The target is nuclear receptor 2C2-associated protein: MTQSLVCPDTVSRVSSVLNRNSRQFGKKHLFDQDEETCWNSDQGPSQWVSLEFPQCVQITQLQVQFQGGFSSRHSCLEGSRGGEALSKIVDFYPEDTNALQTFSIPTMEVDRLKLTFEDTTDFFGRVVIYHLRVLGEKAG

The starting design is a 64-residue minibinder with three helices: RSREEVEEVLSKLEWLIENLEKLGYSVEKFKEYIARKFEEAGSFEIFQQYVDEYVLFVKEKLAQ

Here is the predicted structure of the unmutated complex.
Amino acid sequence: MTQSLVCPDTVSRVSSVLNRNSRQFGKKHLFDQDEETCWNSDQGPSQWVSLEFPQCVQITQLQVQFQGGFSSRHSCLEGSRGGEALSKIVDFYPEDTNALQTFSIPTMEVDRLKLTFEDTTDFFGRVVIYHLRVLGEKAG
Amino acid sequence: RSREEVEEVLSKLEWLIENLEKLGYSVEKFKEYIARKFEEAGSFEIFQQYVDEYVLFVKEKLAQ
């Protein structure tokens, strides 16, 4: 059954947080299911999120909800397993809207992921993301 | 769009321009960018959201 793969034991990192204010703008807001909170990056030429799962997972879908005007026109998903170097899985091209957007991913077994958000729509190169959902099945 | 809402957005833009200059950002590039966002916005409400997010950014940078 397809389910959210991010769990309390998943290690997450982000490229930056506005003013290093993790309480208000930090990465935990990507996964807290709270429509009022978000990860608000700081300025930069690109932004990223990395995830390390406690076990291998089979990803099938991403869902991302940006703040329109603070999104990415070109995003890249990379993954690996077993300590190997990250390799590209897919490029995807979000629309610059507030909608929760769904992207189908080739089924792939990984224990690490990195999403890189390029060609950002903000003057300062920031992204503002309310939800990031990684969907699939735990490897069994 | 009410006159009060438009005046509030214009006041925020003036505040942004003054404070972006103090922080060392290109005011001219920002003005070109925000004018394009005004033309691209599908509604006044969406444009208000852009302006409010930039105000938040500048307030956080001023608080450093």
């Amino acid at each position: 059954m397809t389910q959210s793969l991010v769990c309390p034991d998943t290690v997450s990192r982000v490229s930056s947080v506005l003013n290093r204010n993790s309480r208000q703008f930090g990465k935990k807001h990507l996964f807290d299911q709270d429509e009022e909170t978000c990860w608000n990056s700081d300025q930069g030429p690109s932004q990223w999120v990395s995830l390390e799962f406690p076990q291998c997972v089979q990803i099938t879908q991403l869902q991302v909800q940006f703040q329109g005007g603070f999104s990415s026109r070109h995003s890249c998903l990379e993954g690996s397993r077993g300590g190997e170097a990250l390799s590209k899985i897919v490029d995807f091209y979000p629309e610059d809207t507030n909608a929760l957007q769904t992207f189908s991913i080739p089924t792939m077994e990984v224990d690490r992921l990195k999403l890189t958000f390029e060609d950002t729509t903000d003057f300062f190169g920031r992204v503002v993301i309310y939800h990031l959902r990684v969907l699939g099945e735990k490897a069994g | 769009r009410s006159r009060e809402e438009v005046e509030e957005v214009l006041s925020k833009l003036e505040w942004l321009i003054e404070n972006l200059e103090k922080l060392g950002y290109s005011v001219e590039k920002f003005k070109e960018y925000i004018a394009r966002k005004f033309e691209e916005a599908g509604s006044f409400e969406i444009f208000q959201q852009y302006v409010d997010e930039y105000v938040l950014f500048v307030k956080e940078k001023l608080a450093q």

The site consists mostly of target loops. The target's Phe123 and Phe124 offer an aromatic surface beside Asp122, and its Leu18, Phe25 and Phe70 add further nonpolar surface. Around these lie polar and charged target residues, including Asn19, Asn40, Asp42, Gln67 and Arg126.

All structures and effects on binding described here are computed predictions, not measurements. Each mutant alters the binder and is compared with the running best, initially the starting design.

## Mutant 1

Q: What happens on changing tyrosine 54 to glutamine?

A: Predicted affinity decreases. On helix 3, tyrosine lies against the target's Phe70, Asp122, Phe123 and Phe124. Glutamine keeps the Phe124 contact and a hydrogen bond to Asp122, and adds one to the target's Arg126, but leaves Phe70 and Phe123. In this setting, the new bond apparently cannot repay the lost packing.

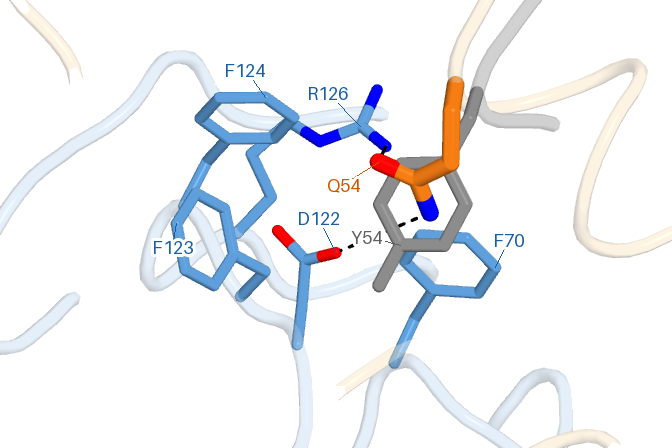
Tyrosine 54 (old, gray) to glutamine (new, orange), with the target's Phe70, Asp122, Phe123, Phe124 and Arg126 in blue. In every panel, a dashed line is a polar contact in that particular model; only those that persist from model to model count as bonds in the text.

## Mutant 2

Q: How does changing glutamate 60 to histidine affect the design?

A: It is expected to hurt. Both residues reach from helix 3 to the target's Leu18, Asn19 and Phe25, but with histidine the binder's backbone no longer hydrogen-bonds to Asn19. That loss may contribute.

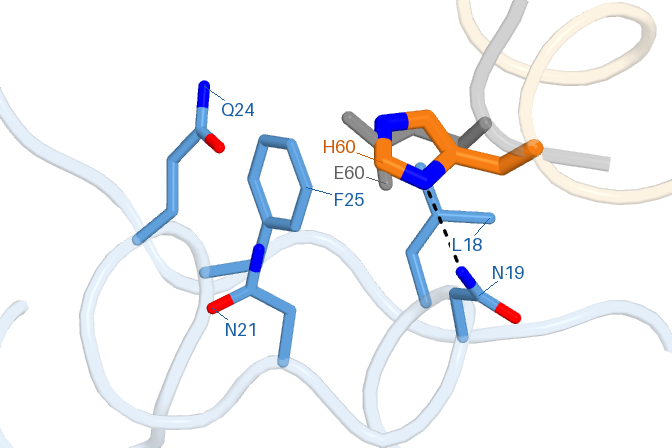
Glutamate 60 to histidine, beside the target's Leu18, Asn19 and Phe25.

## Mutant 3

Q: What about glutamate 60 to threonine?

A: This mutant is a poorer predicted binder. Threonine touches the target's Leu18 and Asn19 without glutamate's hydrogen bonds, and the target's Phe25 loses contact with binder positions 56 and 60. The shorter side chain probably lacks the reach.

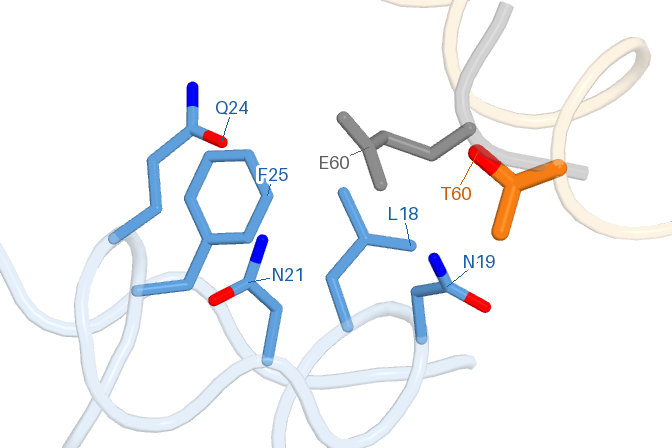
Glutamate 60 to threonine, beside the target's Leu18, Asn19 and Phe25.

## Mutant 4

Q: What follows from changing tyrosine 33 to arginine?

A: Predicted affinity decreases sharply. On helix 2, tyrosine rests against the target's Asp122 and Phe123 and hydrogen-bonds to the backbone of Thr121 and Phe123. The mutant cannot be placed reliably on the target. A flexible, charged chain may be a poor substitute for a ring here.

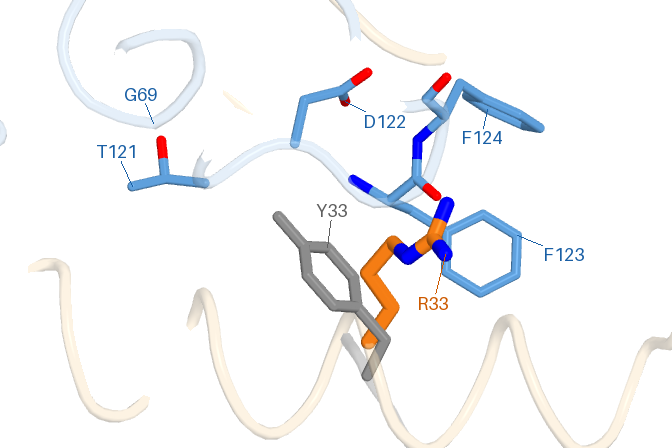
Tyrosine 33 to arginine, laid onto the earlier design's pose near the target's Thr121, Asp122 and Phe123.

## Mutant 5

Q: How do leucine 20 to lysine, phenylalanine 30 to tyrosine and tyrosine 54 to threonine fare together?

A: They are expected to hurt greatly. The original residues, one from each helix, cover the target's Phe123 and Phe124, and no dependable arrangement emerges after the change. Making that cover more polar plausibly disrupts it, though no single mutation can be blamed.

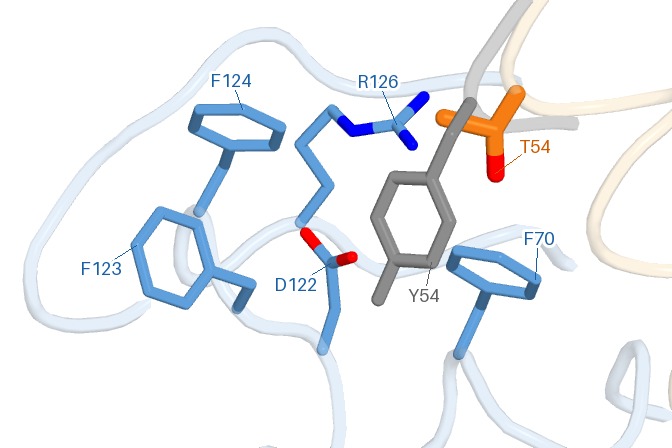
Tyrosine 54 to threonine, laid onto the earlier design's pose near the target's Phe70, Phe123 and Phe124.

## Mutant 6

Q: What does changing serine 26 to aspartate do?

A: Predicted affinity increases, and this becomes the running best. Either residue, in the loop before helix 2, only grazes the target's Phe123, so the contacts do not explain the gain.

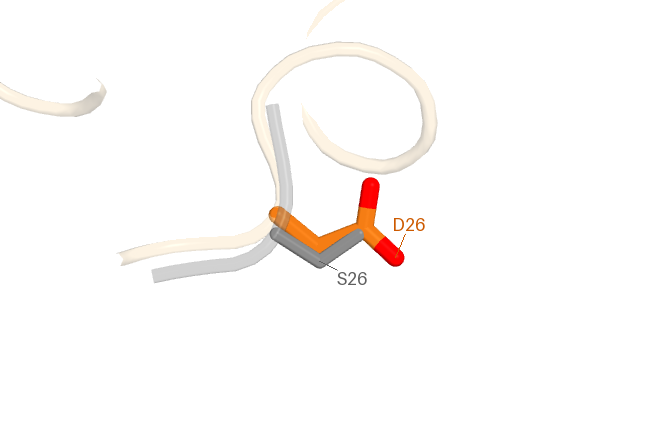
Serine 26 to aspartate, with no target residue close enough to draw.

## Mutant 7

Q: What is the effect of phenylalanine 57 to tryptophan?

A: The result is a far poorer predicted binder. Phenylalanine on helix 3 fits against the target's Leu18, Phe124 and Arg126. With tryptophan the binder's placement becomes uncertain, suggesting too little room for the larger ring system.

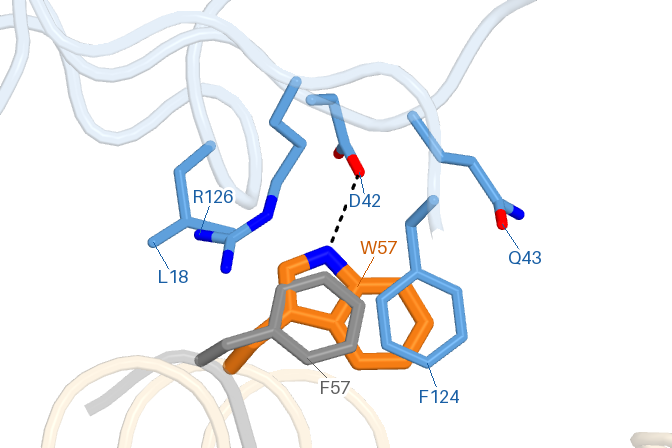
Phenylalanine 57 to tryptophan, among the target's Leu18, Phe124 and Arg126.

## Mutant 8

Q: How does the design respond to glutamate 45 to arginine?

A: Predicted affinity is about the same, and the mutation is not kept. Neither side chain at this helix 3 position holds a contact with the target, which likely explains why reversing the charge matters little.

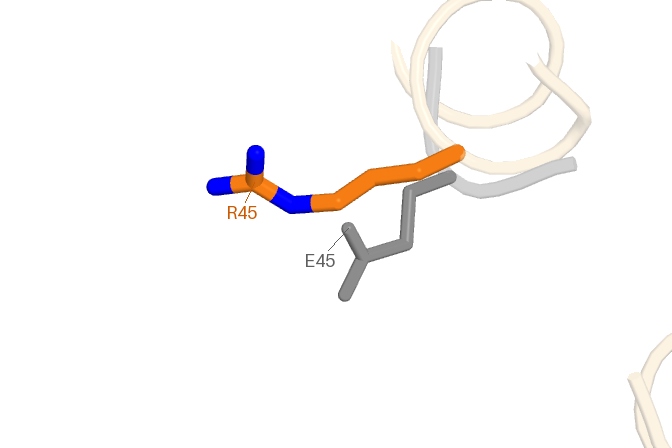
Glutamate 45 to arginine, with no target residue close enough to draw.

## Mutant 9

Q: What happens on changing tyrosine 33 to histidine?

A: It is expected to help, and joins Asp26 in the running best. Histidine gives up tyrosine's hydrogen bonds to the target backbone but still lies against the target's Asp122 and Phe123. The binder's Lys37 gains a hydrogen bond to the backbone of the target's Gly69. A smaller ring may preserve packing while letting its neighbors settle.

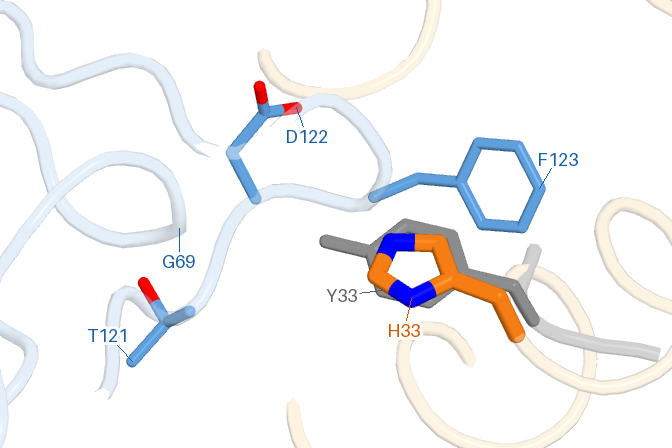
Tyrosine 33 to histidine, near the target's Gly69, Thr121, Asp122 and Phe123.

## Mutant 10

Q: What does changing lysine 12 to asparagine do?

A: It leaves predicted binding essentially unchanged, and lysine stays. This helix 1 position has no lasting contact with the target before or after.

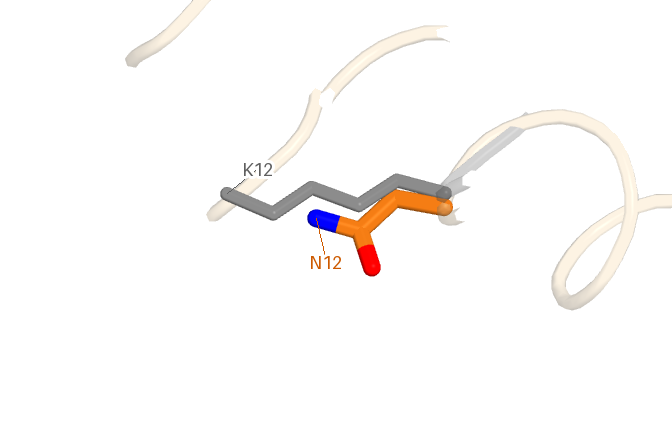
Lysine 12 to asparagine, with no target residue close enough to draw.

## Mutant 11

Q: How does glutamate 53 to arginine fare?

A: Predicted affinity decreases. Glutamate on helix 3 forms a salt bridge with the target's Arg126 and a hydrogen bond with its Asn40. Arginine loses these, stays against the target's Phe70 and reaches its Val128 and Tyr130. The new contacts seem not to compensate for leaving Asn40 and Arg126.

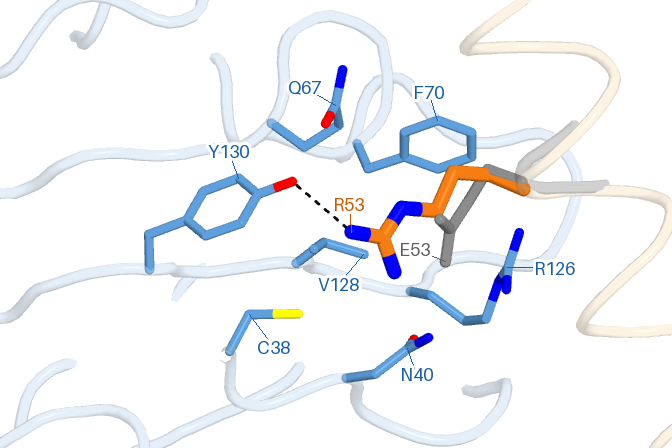
Glutamate 53 to arginine, near the target's Asn40, Phe70, Arg126, Val128 and Tyr130.

## Mutant 12

Q: What comes of combining leucine 20 to isoleucine, phenylalanine 30 to tryptophan and phenylalanine 57 to leucine?

A: The mutant is a much poorer predicted binder. Each original residue touches the target's Phe124, and the altered complex has no trustworthy structure. Since the replacements are all hydrophobic, shape probably matters here, although their individual effects cannot be separated.

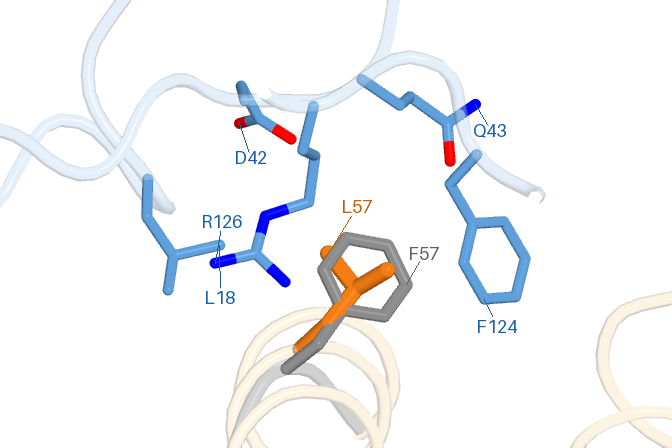
Phenylalanine 57 to leucine, among the target's Leu18, Phe124 and Arg126.

## Mutant 13

Q: What is the effect of lysine 61 to asparagine?

A: It is expected to hurt badly. Lysine, late in helix 3, forms a salt bridge with the target's Asp42. The shorter, neutral asparagine merely brushes the target's Gln43, which points to the lost charge pair as the cause.

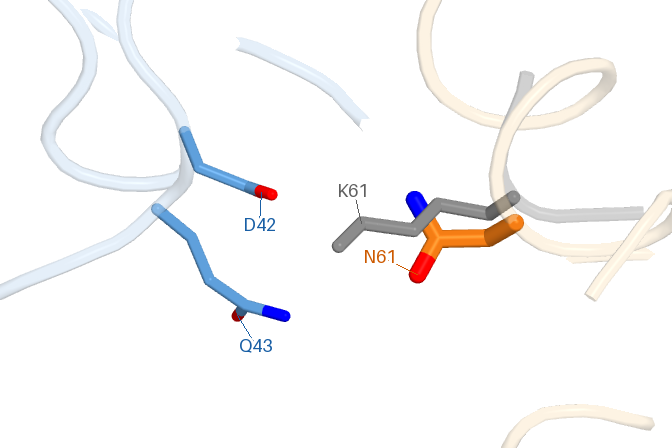
Lysine 61 to asparagine, beside the target's Asp42 and Gln43.

## Mutant 14

Q: What does phenylalanine 30 to tyrosine do alone?

A: Predicted affinity decreases steeply. Phenylalanine on helix 2 meets the target's Phe123 and Phe124, whereas tyrosine meets only Phe123. The binder's Tyr54 also stops packing against Phe123, and its Lys37 loses the bond to the target's Gly69. The added hydroxyl may be hard to accommodate in this nonpolar cluster.

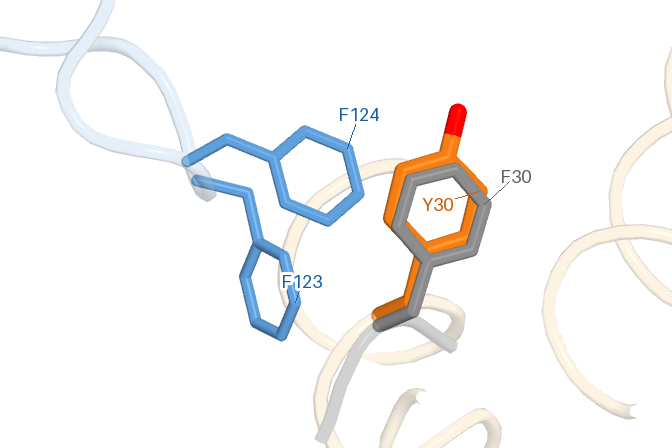
Phenylalanine 30 to tyrosine, beside the target's Phe123 and Phe124.

## Mutant 15

Q: How do tyrosine 25 to asparagine, lysine 29 to methionine and histidine 33 to glutamine fare together?

A: They make a far poorer predicted binder. Loop position 25 loses the target's Gln43, and the binder's Lys37 loses its salt bridge to the target's Asp96. Binder positions 29 and 33 still touch the target's Phe123, with glutamine bonding to its backbone. The losses may outweigh that gain, but cannot be assigned to one mutation.

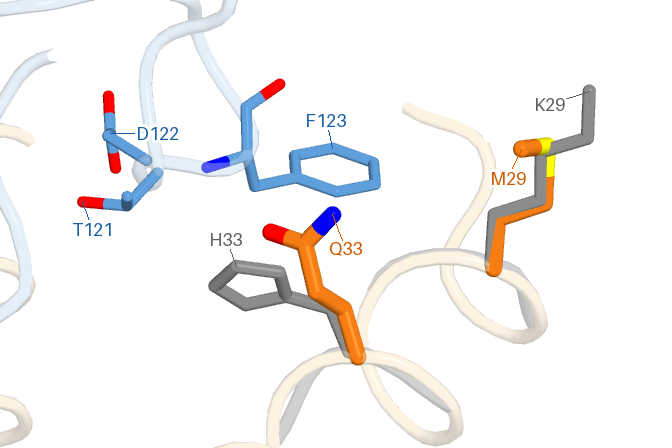
Histidine 33 to glutamine and lysine 29 to methionine, near the target's Thr121, Asp122 and Phe123.

## Mutant 16

Q: What does leucine 20 to isoleucine do alone?

A: It is expected to hurt greatly. Both isomers reach from helix 1 to the target's Phe124, so the contacts leave the drop unexplained. Branching nearer the backbone might disturb the helix or its packing.

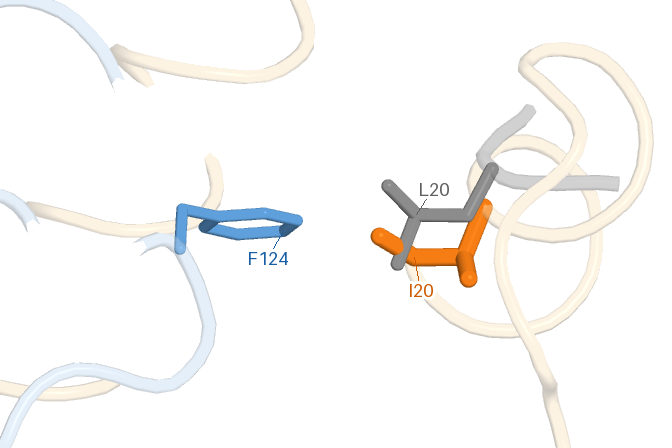
Leucine 20 to isoleucine, beside the target's Phe124.

## Mutant 17

Q: What comes of combining glutamate 53 to asparagine, tyrosine 54 to glutamine and leucine 56 to isoleucine?

A: Predicted affinity increases greatly, and all three enter the running best. The binder's Asn53 trades a salt bridge for hydrogen bonds to the target's Gln67 and Arg126, keeping the bond to its Asn40. The binder's Gln54 leaves the target's Phe123 but retains Phe70, Asp122 and Phe124, and position 56 still meets the target's Phe25.

Elsewhere, the binder's His33 gains hydrogen bonds to the target backbone at Thr121 and Phe123, and its Glu40 pairs with the target's Arg73. Glutamine 54 alone is expected to hurt the starting design, so its value seems to depend on its neighbors, or the other mutations outweigh its cost. Credit belongs to the combination.

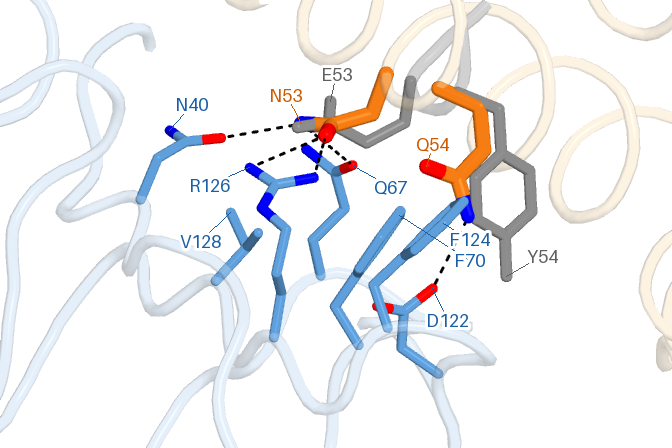
Glutamate 53 to asparagine and tyrosine 54 to glutamine, near the target's Asn40, Gln67, Phe70, Asp122 and Arg126.

## Mutant 18

Q: What follows from glutamine 49 to glutamate, asparagine 53 to glutamate and glutamate 60 to lysine together?

A: Predicted affinity decreases sharply. Along helix 3, position 49 lets go of the target's Gln67, Gly68 and Asn98. Position 53 keeps the target's Phe70 but loses its hydrogen bonds, and position 60 leaves the target's Leu18 and Phe25, only skimming Asn19. These widespread losses probably act together.

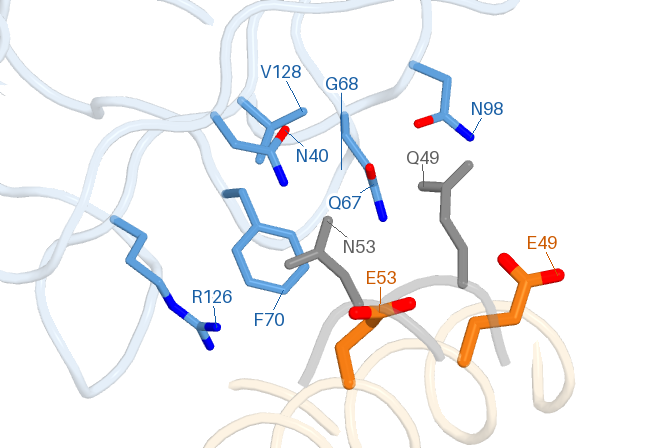
Asparagine 53 to glutamate and glutamine 49 to glutamate, near the target's Asn40, Gln67, Asn98 and Arg126.

## The overall best

Mutant 17 is the overall best, a far better predicted binder than the starting design. It carries serine 26 to aspartate, tyrosine 33 to histidine, glutamate 53 to asparagine, tyrosine 54 to glutamine and leucine 56 to isoleucine.

Its sequence is: RSREEVEEVLSKLEWLIENLEKLGYDVEKFKEHIARKFEEAGSFEIFQQYVDNQVIFVKEKLAQ

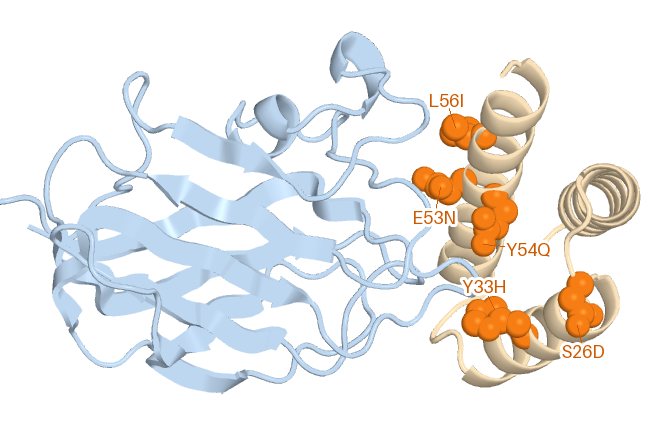
The whole final complex, with the target pale blue, the binder pale orange and the side chains that differ from the start as orange spheres.

## What this target wants

The predictions favor a closely fitted hydrophobic cover for the target's Phe123 and Phe124, built around the binder's Leu20, Phe30 and Phe57. Even conservative changes, namely isoleucine at 20, tyrosine at 30 or tryptophan at 57, are expected to hurt greatly.

Around that core, they favor a compact histidine ring at binder position 33, glutamate at 60 against the target's Asn19 and Phe25, and lysine at 61 opposite its Asp42. Neutral amides at binder positions 53 and 54 are favored as a set with isoleucine at 56. Aspartate at 26 is also preferred, for unclear reasons, while positions 12 and 45 tolerate the changes tried.

The predictions argue against reshaping the hydrophobic core, placing arginine at 33 or 53, using histidine or threonine at 60, and giving up the salt bridge at 61.